Client: Which surface of the target, a NUDIX hydrolase from the Terrabacteria group, does my 82-residue minibinder cover?

Target: MNTHCSYCGTAFAPDQPWPRACADCGNTSYRNPLPVAVILLPVDEGLLVQRRDIEPRRGELALPGGFIEVGESWQEAAVRELREETGVRTDVAGVRLFDALSAPDGTVLIFGLAAWTPSTALPPVAATAEATEFLVIDQAQELAFPLHTQVVARYFNGG

Starting binder: MSYEEYLNMTSAERRQAHQQQEQQEEQWFNAQLQKAIDLKKAGKNAEADAVVVEILEATNTMLVEQVGKFMKALREFKRKYQ

In silico complex, binder last:
Amino acid sequence: MNTHCSYCGTAFAPDQPWPRACADCGNTSYRNPLPVAVILLPVDEGLLVQRRDIEPRRGELALPGGFIEVGESWQEAAVRELREETGVRTDVAGVRLFDALSAPDGTVLIFGLAAWTPSTALPPVAATAEATEFLVIDQAQELAFPLHTQVVARYFNGG
Amino acid sequence: MSYEEYLNMTSAERRQAHQQQEQQEEQWFNAQLQKAIDLKKAGKNAEADAVVVEILEATNTMLVEQVGKFMKALREFKRKYQ
Repeated sequence: MNTHCSYCGTAFAPDQPWPRACADCGNTSYRNPLPVAVILLPVDEGLLVQRRDIEPRRGELALPGGFIEVGESWQEAAVRELREETGVRTDVAGVRLFDALSAPDGTVLIFGLAAWTPSTALPPVAATAEATEFLVIDQAQELAFPLHTQVVARYFNGG
Repeated sequence: MSYEEYLNMTSAERRQAHQQQEQQEEQWFNAQLQKAIDLKKAGKNAEADAVVVEILEATNTMLVEQVGKFMKALREFKRKYQ
């Protein structure tokens, strides 16, 4: 994918540094970190998590989240991913920035804190394409991804 | 505080306003939690539950770094007085 000029299709040298100037058309191609939105949804006195049903880390718990698409805000992406992965809905307007972190692979994760939701307002638990269930955790614990674990620990420990 | 006031503040002034809001939120939370405790001790469980819901809804406008510790305190309250 990143081996050819995005404008004219001419191949780049395999080790050409980024950003890449095209020898044929003169345009510059860029490679940007991938943006991910992740949501912390307070439910009663805990946080909503999901049990993954896709690789990597199938069967482990994670916060809902996914890539931010062109044409939506990071808050919209967080809410959309929550709905798609768990069926749970929340108002985009209630999502506040909680933390932003970079993963070692260059991914940028934006963690949003959603408005508190009573457990009685949640839909029945149902599997989705990406998760077998959602549940509420009431204390810090290890999750599928180290940055999720870090953010959840920060949330539960007040810091 | 208005958006205009925030934009005209120095970094030090913003830190002070943040600390003041933090302190005000903690004072309010402690007072409401004590109210819920008093209601539980008086056997007024439904009224205590209503105070807890009021606290939870209020977290929607609180400083985000405060929400987790208030939730922790509410979990401890629920465990002790249920």

Consultant: Its third and fourth helices cover target strand residues R96, F98 and L113, loop residues E45, W116 and D138, and a helix bearing Y155 and F156. All structures here are computed, and changes in binding are judged by a predicted interface score, with no laboratory measurement. Replacements go into the parent, the best binder so far.

Client: What happens with N60Q and E65R?

Consultant: Binder N60 hydrogen-bonds to target R96 and the W116 backbone and rests against A115; E65 grazes target R154 and G158. The pair gives a large predicted loss, with no reliable placement. Glutamine may be too long for the W116 bond, but either replacement could be responsible.

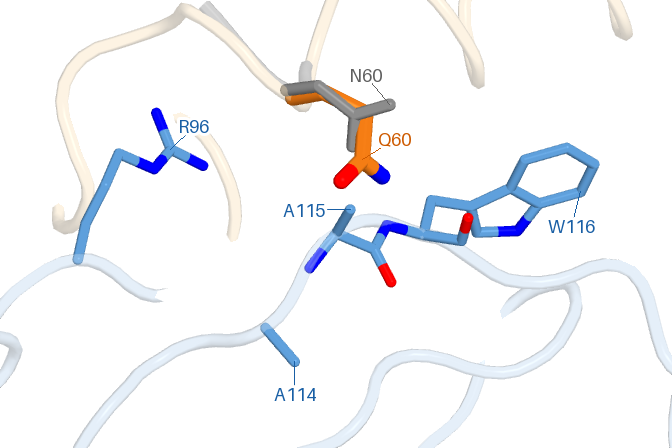
N60Q overlaid on the parent's pose, old side chain gray and new orange, with target R96, A115 and W116 in blue. In every panel, a dashed line is a polar contact in that particular model; some don't hold up in repeat predictions, and the text doesn't count them.

Client: And V64Q with E65H?

Consultant: V64 nestles against target R96, F98 and L113, while E65 is peripheral. This design is far inferior by the score, and its pose is uncertain. A polar amide probably suits that greasy patch poorly, though its effect isn't isolated.

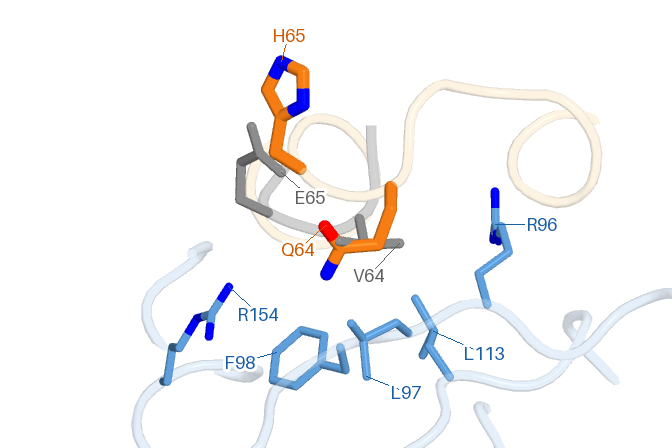
V64Q and E65H near target R96, F98, L113 and R154.

Client: How about E57R and T59I?

Consultant: In helix 3, E57 leans on target W116 and T59 makes a backbone hydrogen bond to target R96. The predicted loss is large. No dependable pose emerges, so contacts cannot explain it.

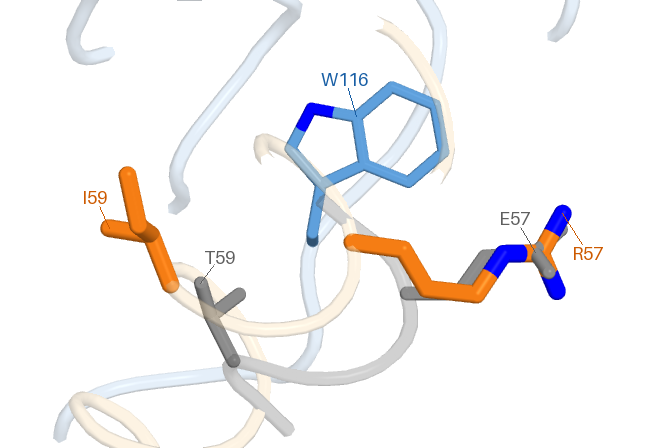
E57R and T59I overlaid on the parent's pose beside target W116.

Client: What do L74E and K78Q do?

Consultant: L74 brushes target E45, and K78 forms a salt bridge with it. Another large predicted loss follows, without a trustworthy pose. Removing a positive charge and adding a negative one near E45 plausibly creates repulsion.

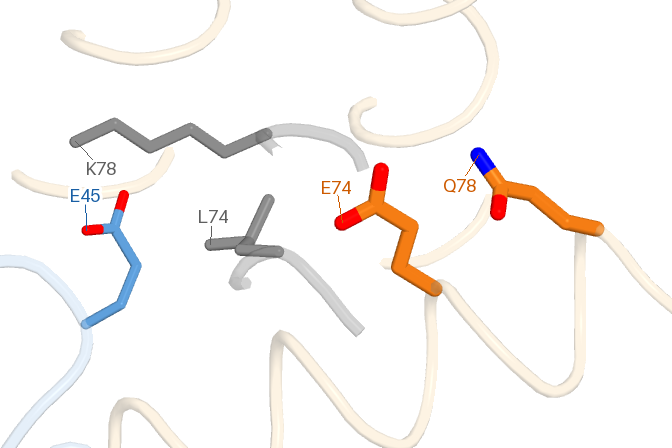
L74E and K78Q overlaid on the parent's pose beside target E45.

Client: And T61D with K69R?

Consultant: T61 lightly touches target R96, as K69 does target G158. This brings a predicted gain and becomes the parent. D61 still only grazes R96, and R69 skims target Y155 and G158, so the contacts offer little explanation.

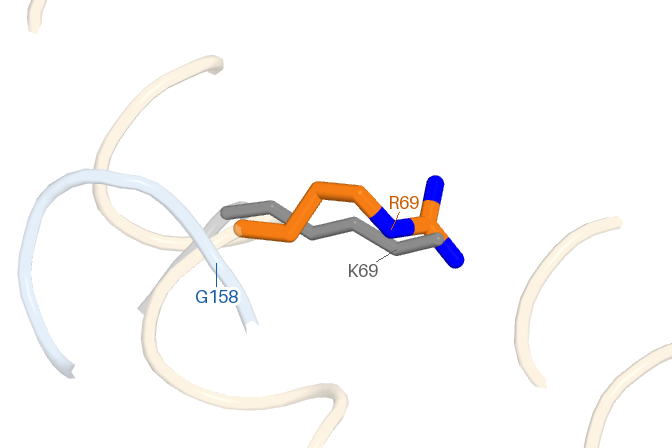
K69R beside target G158.

Client: What about R75K?

Consultant: R75 hydrogen-bonds to the backbones of target E45 and D138 and lies against both and F156. Lysine is inferior by the score. It gains a salt bridge with D138 but loses the E45 hydrogen bond and F156 contact, suggesting arginine's broad head spans this site better.

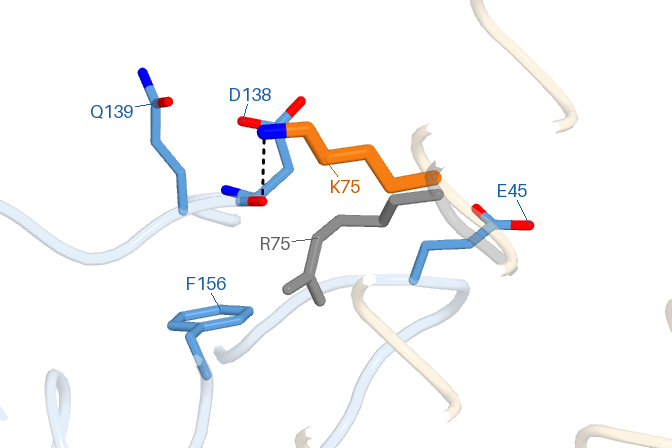
R75K among target E45, D138 and F156.

Client: How do L56N and E65D fare?

Consultant: L56 rests on target W116; E65 in this parent shares a backbone hydrogen bond with target G159. The design is superior by the score, and both replacements carry forward. N56 keeps the W116 contact and hydrogen-bonds to target E45, D65 forms a salt bridge with target R154, and binder L74 and K78 settle against E45. Either new polar pairing could contribute.

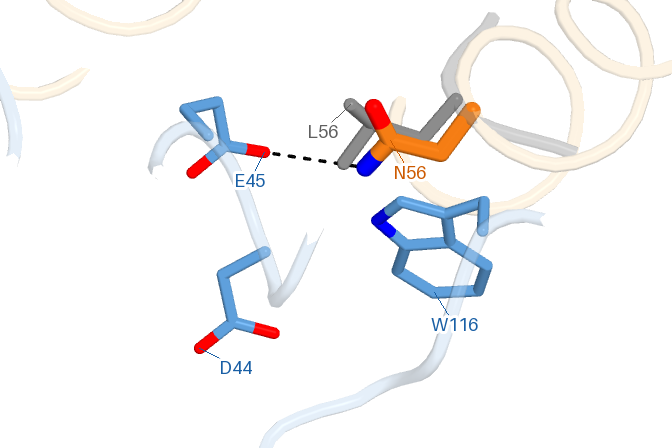
L56N near target D44, E45 and W116.

Client: And D65E with F77Y?

Consultant: D65 pairs with target R154, while F77 has no lasting target contact. The score is essentially unchanged, so the parent stays. E65 only grazes R154 and Y77 remains unengaged, suggesting that salt bridge is dispensable.

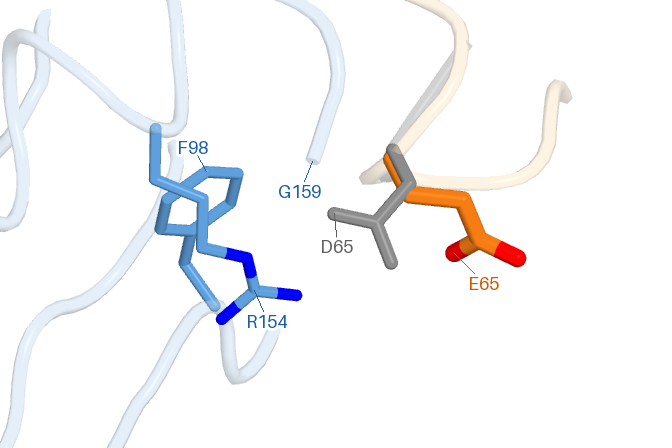
D65E near target F98, R154 and G159.

Client: What does V64P do?

Consultant: V64, early in helix 4, contacts target R96, F98 and L113. The prediction comes out about level, and valine stays. Proline retains only the F98 contact; perhaps it is tolerated because it is nonpolar and suits a helix's first turn.

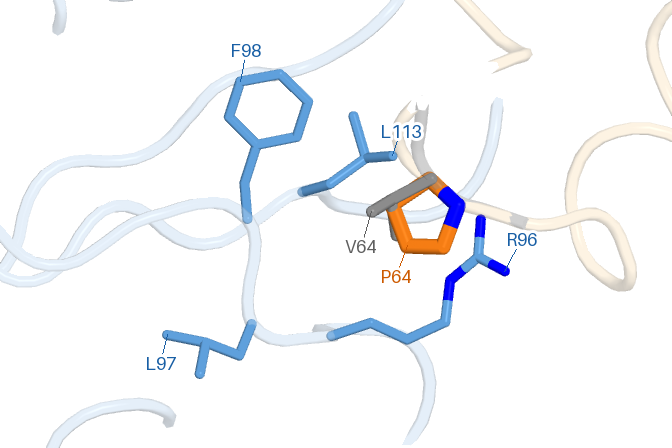
V64P beside target R96, F98 and L113.

Client: How about V52I and K78N?

Consultant: V52 just reaches target E45, whereas K78 lies against it in a salt bridge. The result is a predicted loss. Both new residues merely brush E45, so the missing charge pair is the likelier cause.

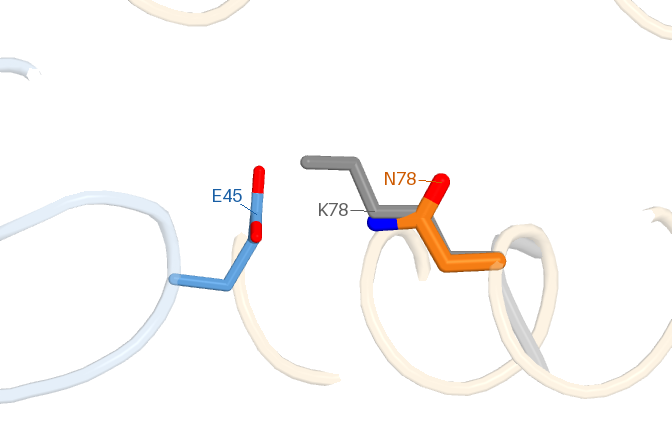
K78N beside target E45.

Client: And D65H with M71N?

Consultant: D65 bridges to target R154, and M71 sits against target E45 and W116. By the score, this design is inferior. H65 loses the bridge; N71 keeps E45 and hydrogen-bonds to target Y155 but leaves W116. Losing methionine's nonpolar contact may matter more, since the bridge seemed dispensable earlier.

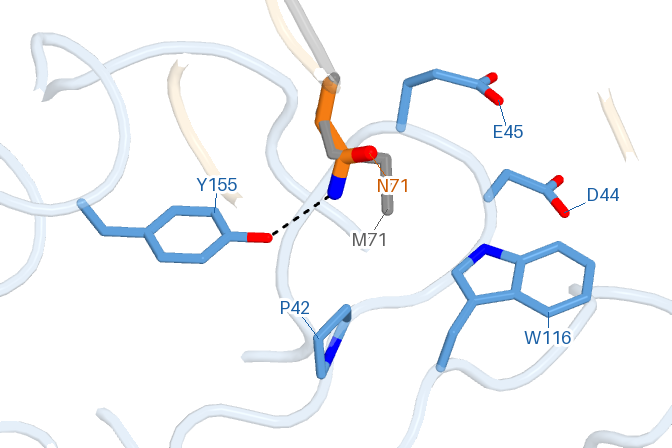
M71N among target E45, W116 and Y155.

Client: What about V53A and N56D?

Consultant: Both old residues touch target W116, and N56 hydrogen-bonds to target E45. A large predicted loss results. A53 no longer holds contact with W116, and D56, though still on that ring, puts negative charge beside E45. Repulsion and lost packing may both count.

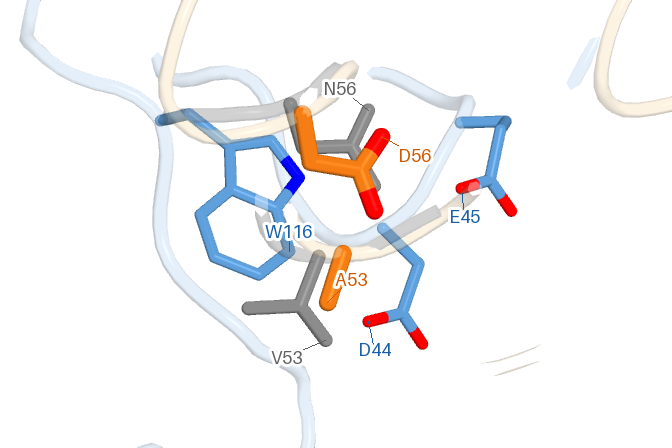
V53A and N56D near target D44, E45 and W116.

Client: And D65S alone?

Consultant: This replaces the partner of target R154. The score holds roughly steady, and the parent is kept. S65 instead meets target G159, with a hydrogen bond between backbones, again suggesting the salt bridge is optional.

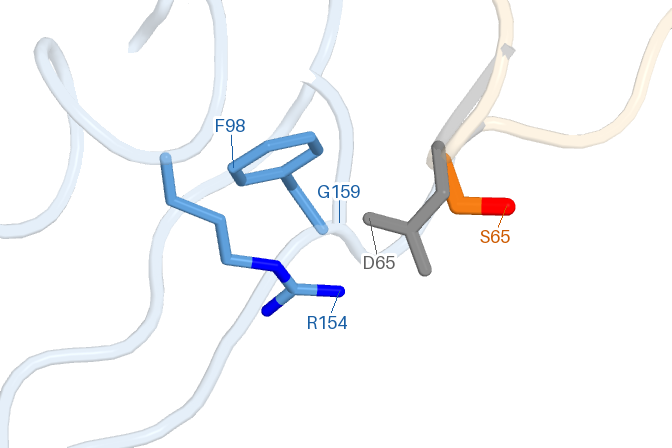
D65S near target F98, R154 and G159.

Client: What happens with N56L and D61T?

Consultant: N56 engages target E45 and W116, and D61 skims target R96. Restoring the starting residues gives a predicted loss. T61 still skims R96 and L56 keeps W116, but the E45 hydrogen bond goes, as does the packing of binder L74 and K78 on E45. That points to position 56 without isolating it.

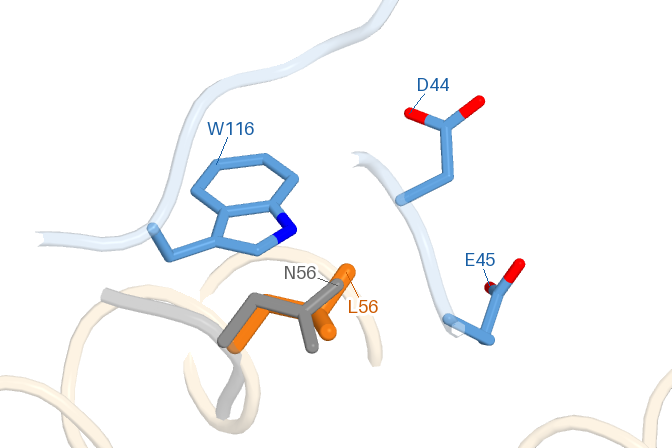
N56L near target D44, E45 and W116.

Client: How about N60I with M71N?

Consultant: N60 hydrogen-bonds to target R96 and W116, while M71 contacts target E45 and W116. The design is far inferior by the score and has no convincing placement. Isoleucine's side chain cannot hydrogen-bond, which may add to any cost of M71N.

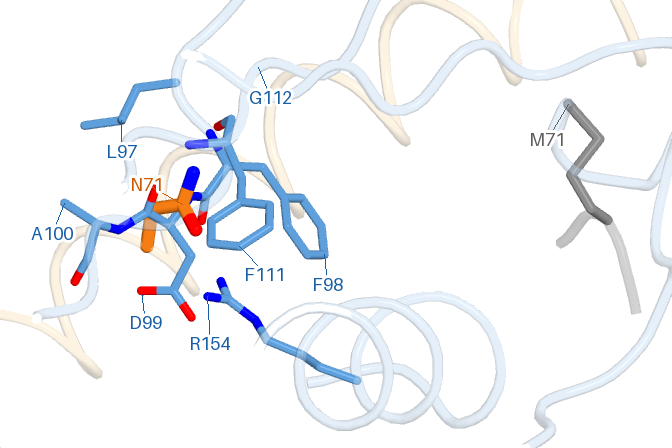
M71N overlaid on the parent's pose, with target L97, F98, F111 and R154.

Client: And N56K?

Consultant: N56 hydrogen-bonds to target E45 while resting on W116. Lysine yields a predicted gain and is kept. It contacts both and forms a salt bridge with E45, probably suiting the site by combining a hydrocarbon stem with a positive tip. Binder R75 gains a salt bridge with target D138 but loses its E45 backbone bond and F156 contact, and binder L74 eases off E45.

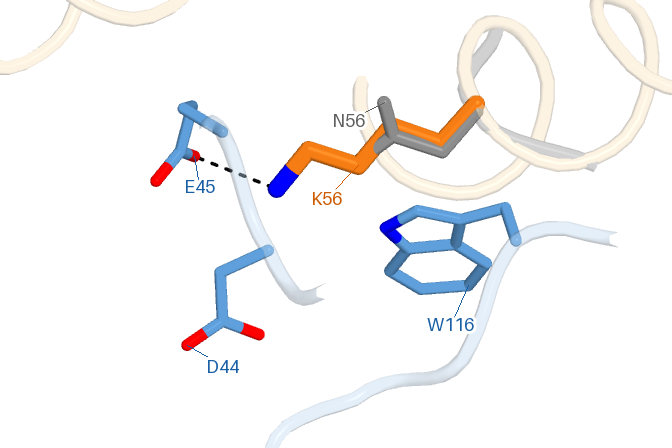
N56K near target D44, E45 and W116.

Client: Which design is best overall?

Consultant: The one carrying L56K, T61D, E65D and K69R, a large predicted gain over the start, with a confidently modelled interface.

Final binder: MSYEEYLNMTSAERRQAHQQQEQQEEQWFNAQLQKAIDLKKAGKNAEADAVVVEIKEATNDMLVDQVGRFMKALREFKRKYQ

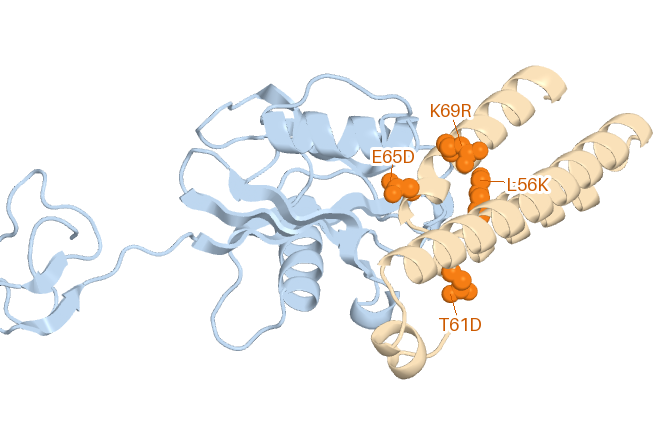
The final complex, target pale blue and binder pale orange, with side chains that differ from the start as orange spheres.

Client: So what does this target want from a binder?

Consultant: The predictions favor positive side chains around target E45 and D138: lysine at binder 56, arginine at 75 and probably lysine at 78. They appear to favor covering target W116 with V53, E57 and M71, keeping N60 for its hydrogen bonds, and preserving the backbone bonds from T59 and M62 to target R96. Nonpolar residues at binder 64 and 67 cover target F98, L113 and Y155, while binder 65 tolerates aspartate, glutamate or serine. Avoid acids near target E45, a polar residue at 64 and replacements of N60, though those warnings all come from paired replacements.